Target, a Nudix hydrolase domain-containing protein from Bacillales (possibly one domain of it): MATAFLSNGSDMLMMKKAGSRLFDFEFWGGIGGHLEQGELNTPMTASYREIEEETGFKPEDVEHFRLRYILLEVSGGEIWQQFVYFGETKHRRFVSSDEGELFWIPLDEVLDLHASILIKATLRHYLQHPGAEDIWIGNVQNGADLKGTPQVVWNRMQETISFEPRNAPQIY
Parent sequence at the outset, a 64-residue minibinder: MSSSGFSYSDDGILIIKIPKPVPNYKVGEVTIVTLSDGSIVEIEIAEVTDDYITREFRLHKKRR

Co-folded model of the target and the binder:
Amino acid sequence: MATAFLSNGSDMLMMKKAGSRLFDFEFWGGIGGHLEQGELNTPMTASYREIEEETGFKPEDVEHFRLRYILLEVSGGEIWQQFVYFGETKHRRFVSSDEGELFWIPLDEVLDLHASILIKATLRHYLQHPGAEDIWIGNVQNGADLKGTPQVVWNRMQETISFEPRNAPQIY
Amino acid sequence: MSSSGFSYSDDGILIIKIPKPVPNYKVGEVTIVTLSDGSIVEIEIAEVTDDYITREFRLHKKRR
Repeated sequence: MATAFLSNGSDMLMMKKAGSRLFDFEFWGGIGGHLEQGELNTPMTASYREIEEETGFKPEDVEHFRLRYILLEVSGGEIWQQFVYFGETKHRRFVSSDEGELFWIPLDEVLDLHASILIKATLRHYLQHPGAEDIWIGNVQNGADLKGTPQVVWNRMQETISFEPRNAPQIY
Repeated sequence: MSSSGFSYSDDGILIIKIPKPVPNYKVGEVTIVTLSDGSIVEIEIAEVTDDYITREFRLHKKRR
């Protein structure tokens, strides 16, 4: 999974999901989808492809496009991993797709949208860390409360110190 | 087991233990992600026990 959140000025592009449910819940998210064959080690490529497919923005329309989060969740007996990118658009004109309707939402209103706990926790963390370029690992865990409410534990990645010679990446 | 799920090594590796959902994960599987500035994130399955999968996250910054 690769997901992108794109801003322009003080607004963020959010998708109201298209679905088979026509009643009483709207569900909001970012731009993204599954990685395709050949994209498994290049989630940035997948994210650019999904952005173009779902919004019409091309890579040249997006500035400061960076990986900010890697999210981990256990669901359906599997570990789900999601790469979350943030960037800025040069303009506001988009073309919606069959994936959902697109809206420019003020940044001070995005947390009011009905979205997953994981998406809201990610956006909250992003808004609380303006100007940061760190990469964070978000691990979804059941909470300690009586309901086991899901919560995200955040860990900032630190530079790994390597003694390996230059010119050859090494993998353990 | 008293492991709480994460730690940092002295050389900056982020280590996360996750309850094992199914038995089919394999030690030594690595995902390499190249960042926009040329830095590399490595994600390794470092340990698989009956109860946990340990994942290690390494960030290799590109130097200029």

Nudix hydrolases typically cleave nucleoside diphosphates linked to other groups. The site studied here is built mostly from the target's strands. One stretch runs through L67, I70, L72 and V74, another through I79, Q81 and F83, and a third through V153, N155 and R156, with I137, N139 and Q141 nearby. Loops add L40, N41, G77 and the segment from M157 to I161, and P43 and M44 sit on a helix. Much of this surface is nonpolar, with polar and charged groups such as E78, E159 and R166 around it.

Every structure and every effect on binding described below was computed by a prediction model; none was measured in a laboratory.

### Candidate 1: Y8A/P21G

This candidate paired a substitution in the binder's first strand with one in a loop. It ranked worse than the parent sequence, which was kept. In the parent, the Y8 side chain hydrogen-bonded to the backbone of the target's R156 and lay against Q158, while P21 rested on V74, G77, E78 and I79. In the new model the binder sat differently: A8 only grazed I79, and G21 had no lasting contact. Probably the two small residues offered too little side chain to replace what was lost, though the shares of Y8A and P21G cannot be separated.

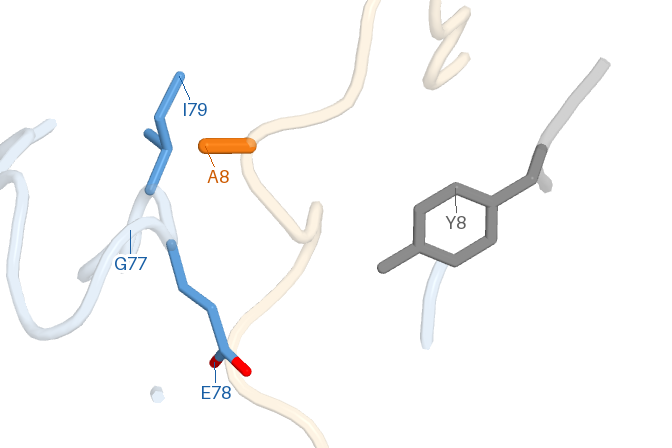
Close-up of Y8A, with the old side chain gray, the new one orange and target residues G77, E78 and I79 blue; the old binder is laid onto the new pose. The close-ups each come from a single predicted structure, whose polar contacts are dashed; some don't hold up in repeat predictions, and the text doesn't count them.

### Candidate 2: F6Q/E44I

Here F6, in strand 1, became glutamine, and E44, in strand 4, became isoleucine. By the model, the pair was far less likely to bind, and the parent sequence stayed in place. F6 had been set against the target's V153 and N155, whereas E44 had touched nothing steadily. The candidate's placement was too uncertain to read new contacts from. Losing an aromatic ring beside V153 may have hurt, since glutamine is polar, but E44I came along too.

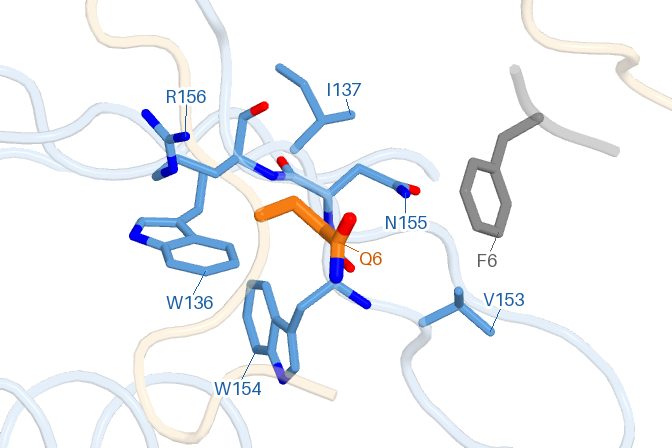
Close-up of F6Q, laid onto the earlier design's pose, with target residues W136, I137, V153, W154, N155 and R156.

### Candidate 3: T31H/R55Q

T31 lies in strand 3 and R55 in strand 5. With both substituted, the candidate ranked about level with the parent sequence, which was not replaced. T31 had only brushed the target's L40 and N41; H31 hydrogen-bonded through its side chain to the backbone of L40 and rested on F83. R55 had hydrogen-bonded to Q81, while Q55 made only light contact with L72, I79 and Q81. Elsewhere, V22 reached G77, and the backbones of I32 and T34 bonded to N41, but P21 lost G77, E78 and I79. These gains and losses may have roughly cancelled.

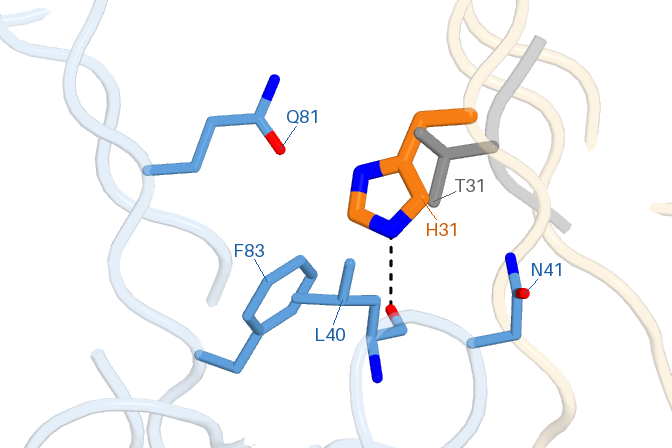
Close-up of T31H, with target residues L40, N41, Q81 and F83.

### Candidate 4: G12K/E44W

This one placed lysine at G12, in strand 2, and tryptophan at E44. It was a far poorer predicted binder, so the parent sequence remained. The backbone of G12 had hydrogen-bonded to the target's T160; E44 had no steady partner. No trustworthy arrangement emerged for either new residue. Both side chains are much bulkier than glycine, and lysine's size may have disturbed the close approach to T160, but the contacts cannot settle which substitution mattered.

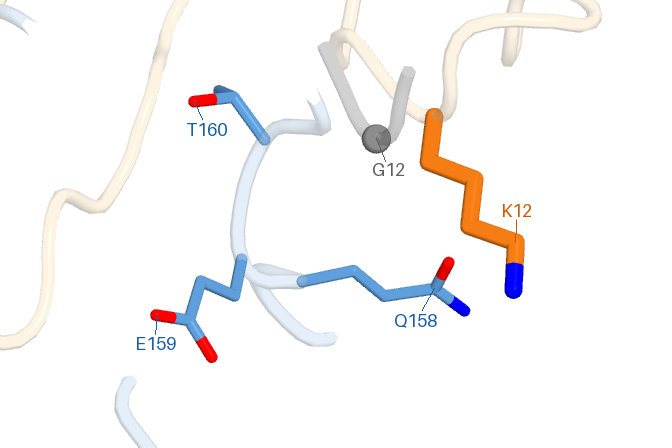
Close-up of G12K, with target residues Q158, E159 and T160.

### Candidate 5: S4D/Y25K

Both substitutions fell in loops: S4 near the binder's start, and Y25 between strands 2 and 3. The candidate ranked far worse and was not carried forward. S4 had made only slight contact with the target's Q141. Y25 had done more, lying on I79 while its side chain hydrogen-bonded to that residue's backbone. The new placement was unreliable, so the replacements' contacts are unknown. A plausible reason is that charged lysine suits nonpolar I79 less well than tyrosine's ring does, with S4D's part unresolved.

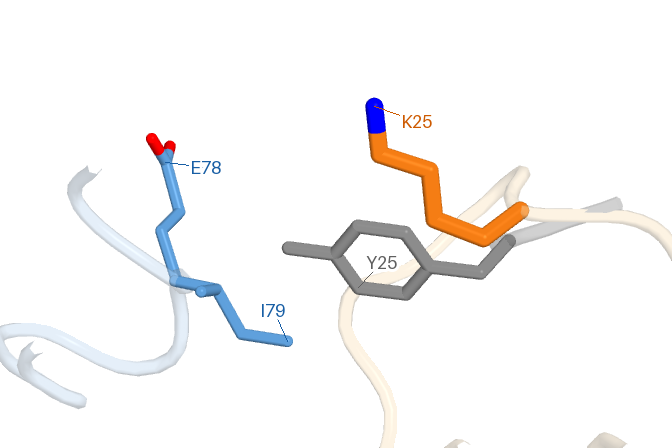
Close-up of Y25K, laid onto the earlier design's pose, with target residues E78 and I79.

### Candidate 6: V33T/E44I

V33, in strand 3, became threonine, again alongside E44I. The result was a poorer predicted binder, and the parent sequence held. V33 had nestled against the target's P43 and F83; T33 kept P43 but lost F83. I44 merely grazed R166. Threonine is close to valine in size but more polar, which may have weakened the fit beside F83. E44I could also have contributed.

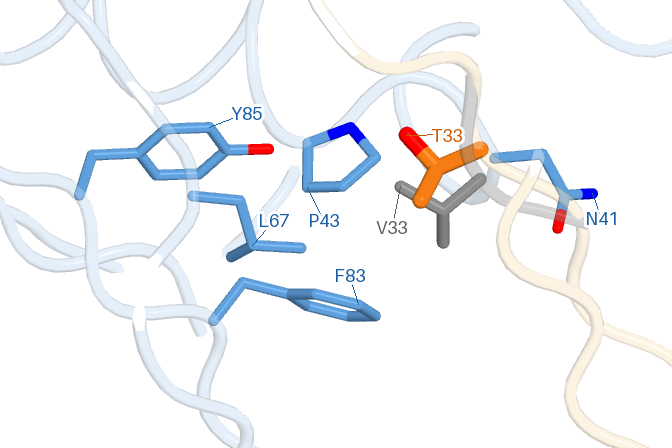
Close-up of V33T, with target residues N41, P43, L67, F83 and Y85.

### Candidate 7: V33Q/E44R

The same two positions now took glutamine and arginine. By the model this candidate was far less likely to bind, and the parent sequence was retained. The starting contacts were as before: V33 on the target's P43 and F83, and E44 on nothing lasting. This time the model gave no dependable placement. Glutamine is both longer and more polar than valine, so it may have fitted this nonpolar spot badly, although E44R was never tested apart from it.

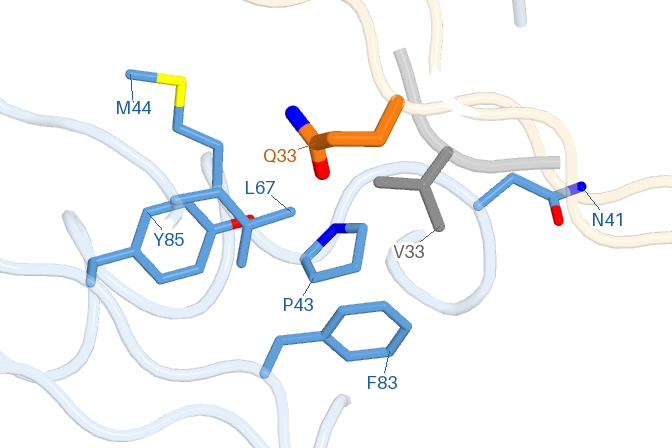
Close-up of V33Q, with target residues N41, P43, M44, L67, F83 and Y85.

### Candidate 8: I18T/L35K

I18 sits in strand 2 and L35 in strand 3. Substituting both gave a candidate that ranked far worse, leaving the parent sequence unchanged. I18 had covered the target's I79, and L35 had rested on L67 and I135. No reliable complex was predicted for the new pair. Both changes put polarity or charge where nonpolar side chains had met, a likely cause of the drop, but the two effects cannot be divided.

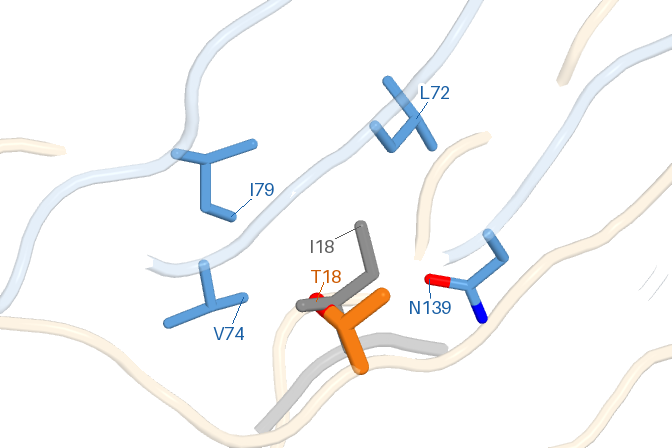
Close-up of I18T, with target residues L72, V74, I79 and N139.

### Candidate 9: P21E/E44I

P21, the loop residue lying over the target's V74, G77, E78 and I79, became glutamate, together with E44I. This was a far poorer predicted binder and was set aside. Its modelled placement was too doubtful to show what E21 or I44 touched. One possible reason is repulsion, since P21E brings a negative charge to a spot beside the target's own E78.

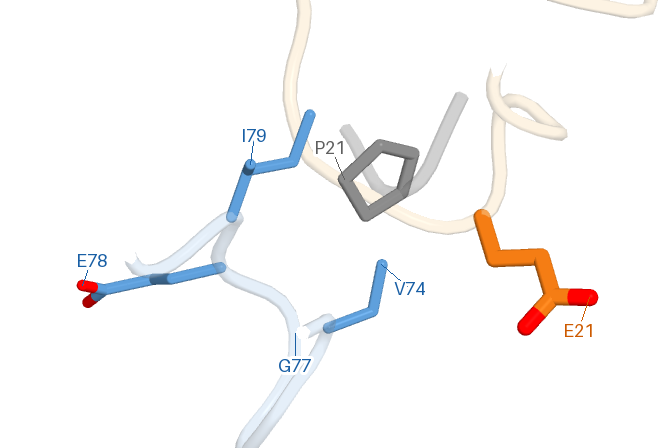
Close-up of P21E, with target residues V74, G77, E78 and I79.

### Candidate 10: T54Y/R55L

Two neighbors in strand 5 changed here. The candidate ranked better and became the new parent sequence. Position 54 had no steady target contact before or after. At 55, arginine's hydrogen bond to the target's Q81 gave way to leucine's contact with L72. Binder residues S4, I16 and I53 also gained contacts with Q141, L72 and I79 respectively, while P21 lost E78. Leucine's nonpolar side chain probably suits L72, but T54Y may have helped in a way the contacts don't show.

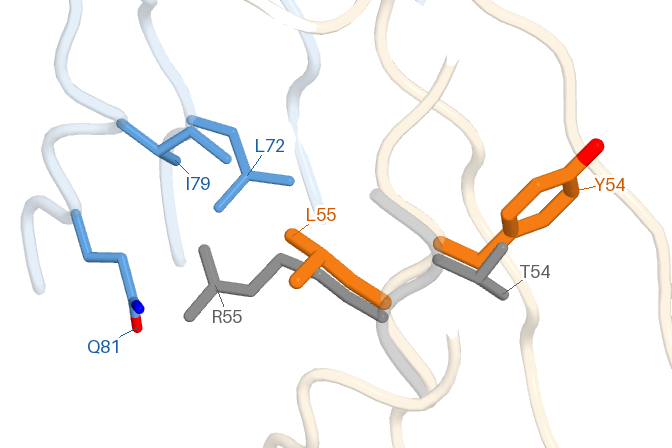
Close-up of R55L and T54Y, with target residues L72, I79 and Q81.

### Candidate 11: S7K/V22N

Built on the new parent, this candidate changed S7 in strand 1 and V22 in the loop beside P21. It was a better predicted binder again and was carried forward as the parent sequence. V22 had only skimmed the target's G77 and E78; the N22 side chain hydrogen-bonded to the backbone of G77. P21 regained E78, while S4 no longer lay against Q141 and I53 lost I79. Asparagine's ability to hydrogen-bond, which valine's side chain lacks, may explain some of the gain. K7, like S7, had no steady contact, so its share is unknown.

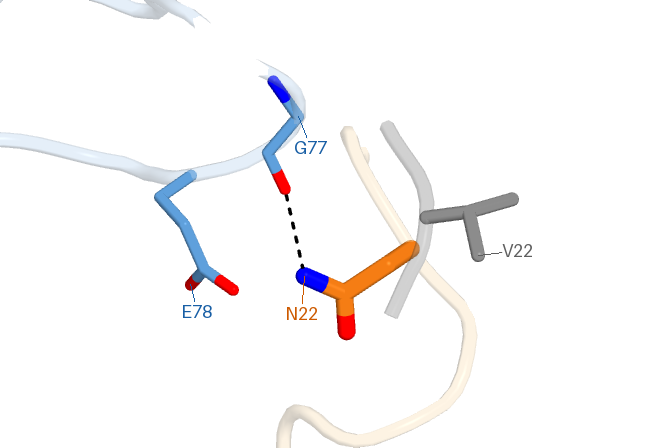
Close-up of V22N, with target residues G77 and E78.

### Candidate 12: Y25K/R58V

Lysine returned at position 25, now with valine at R58 in strand 5. The candidate ranked far worse, and the parent sequence stood. Y25 had held I79 by contact and by a side-chain hydrogen bond to its backbone. R58 had lain on the target's T160, with the like charge of R166 close by. In a different pose, K25 hydrogen-bonded to the backbones of M157 and Q158, and V58 had no lasting contact. Lysine's new bonds apparently did not make up for the tyrosine contacts at I79, though R58V clouds the comparison.

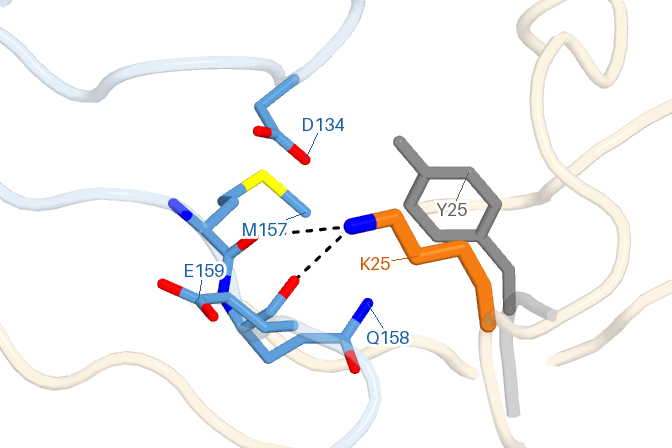
Close-up of Y25K, with the old binder laid onto the new pose and target residues D134, M157, Q158 and E159.

### Candidate 13: F6L/Y8L

Both aromatic residues of strand 1 became leucine. The candidate ranked worse and did not replace the parent sequence. F6 had rested on V153 and N155, and Y8 had reached the backbone of R156 and the side of Q158. The pose changed: L6 now met Q81 and F83, and L8 met I79 and Q81, with backbone-to-backbone hydrogen bonds to Q81 and I79. Leucine's side chain cannot hydrogen-bond as tyrosine's can, which may be why the R156 contact was not kept.

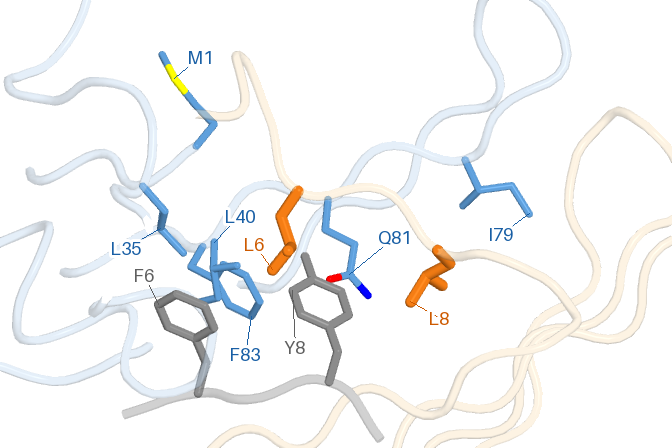
Close-up of F6L and Y8L, with the old binder laid onto the new pose and target residues M1, L35, L40, I79, Q81 and F83.

### Candidate 14: P21E/V27T

Glutamate was tried again at P21, with threonine at V27, a loop position without steady contact. By the model the candidate was less likely to bind, and the parent sequence was kept. P21's contacts with V74, G77, E78 and I79 disappeared. In an altered pose, E21 formed a salt bridge with the target's R66. That opposite-charge pairing evidently did not make up for the change in pose; T27 still touched nothing steadily.

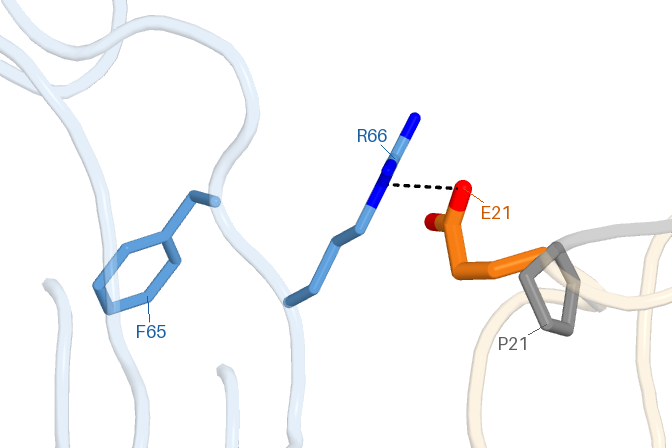
Close-up of P21E, with the old binder laid onto the new pose and target residues F65 and R66.

### Candidate 15: S4L/I32Q

This candidate put leucine at S4 and glutamine at I32, in strand 3. It was a far poorer predicted binder, so nothing was carried forward. In the current parent, S4 hydrogen-bonded to N139 and Q141 through its side chain and to Q141 through its backbone. I32 only touched N41 lightly. The pose changed, leaving L4 against the target's M1 and H34 and Q32 without steady contact. Leucine's side chain cannot form serine's hydrogen bonds, a probable part of the loss.

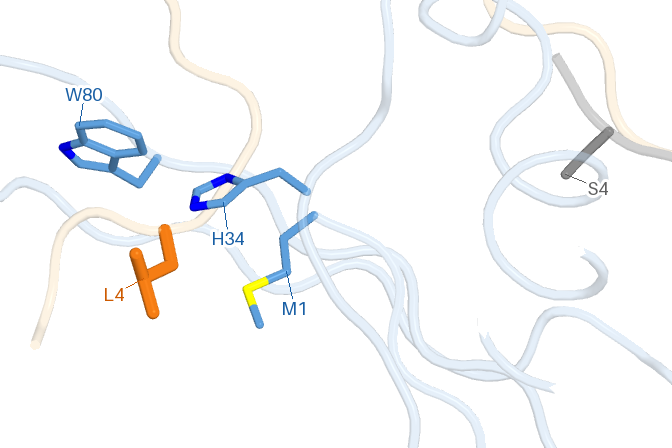
Close-up of S4L, with the old binder laid onto the new pose and target residues M1, H34 and W80.

### Candidate 16: F6L/H60Y

Leucine came back at F6, paired with tyrosine at H60 in strand 5. The candidate ranked far worse, and the parent sequence was left as it was. F6 had sat on V153 and N155, and H60 on the target's T160. After a shift in pose, L6 lay on I79 and Q81, and Y60 had no lasting contact. S4 also lost its bond to N139 and its backbone bond to Q141, and P21 lost G77. Leucine's lack of an aromatic ring may have loosened strand 1, but H60Y could equally have contributed.

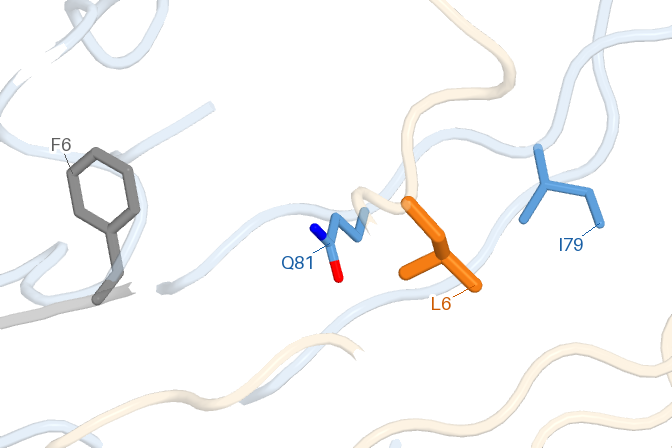
Close-up of F6L, with the old binder laid onto the new pose and target residues I79 and Q81.

### The best sequence

The best design was candidate 11, which carries S7K, V22N, T54Y and R55L. It ranked far better than the sequence at the outset, and its predicted interface was confident.

Best design: MSSSGFKYSDDGILIIKIPKPNPNYKVGEVTIVTLSDGSIVEIEIAEVTDDYIYLEFRLHKKRR

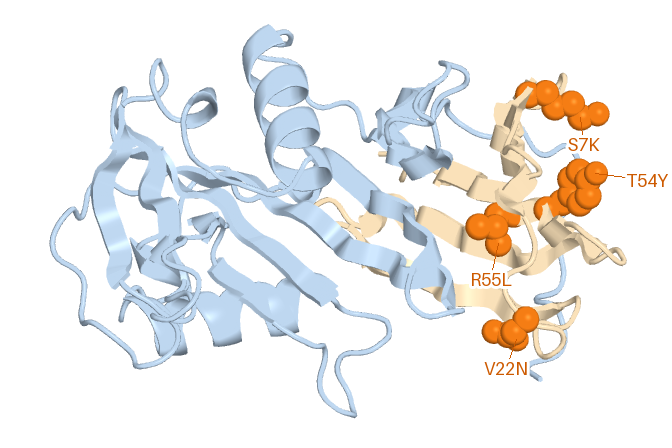
The whole final complex, with the target pale blue, the binder pale orange and the side chains that differ from the start shown as orange spheres.

### What this target wants from a binder

Every substitution was tested in a pair, so these lessons are what the predictions favor, not isolated effects.

The predictions favor aromatic residues at three positions. F6 lies on V153 and N155, Y8 reaches the backbone of R156, and Y25 covers I79 while bonding to its backbone. No replacement tried at any of them ranked better, whether small, nonpolar or polar at 6 and 8, or lysine at 25.

Nonpolar side chains appear to suit the middle of the interface: V33 against P43 and F83, I18 against L72 and I79, and L35 against L67 and I135. At 33, threonine ranked worse and glutamine far worse. Position 55 seems more tolerant, since glutamine changed little, and leucine, which meets L72, came with a gain.

Around the target's G77, the favored loop has proline at 21 and asparagine at 22, the latter bonding to the backbone of G77. Glycine or glutamate at 21 did worse, even when glutamate found R66. At position 4, a small serine that can hydrogen-bond to N139 and Q141 looks preferable to aspartate or leucine.

Near T160, keeping G12, R58 and H60 is the cautious choice, although each was changed only once. K61 and R63, both close to E159, were never varied; their positive charge fits that acidic residue. Position 44 has no steady contact, and none of its substitutions came with a gain. The main things to avoid are polar or charged groups against the nonpolar strands, and the loss of the aromatic residues that seem to hold the pose.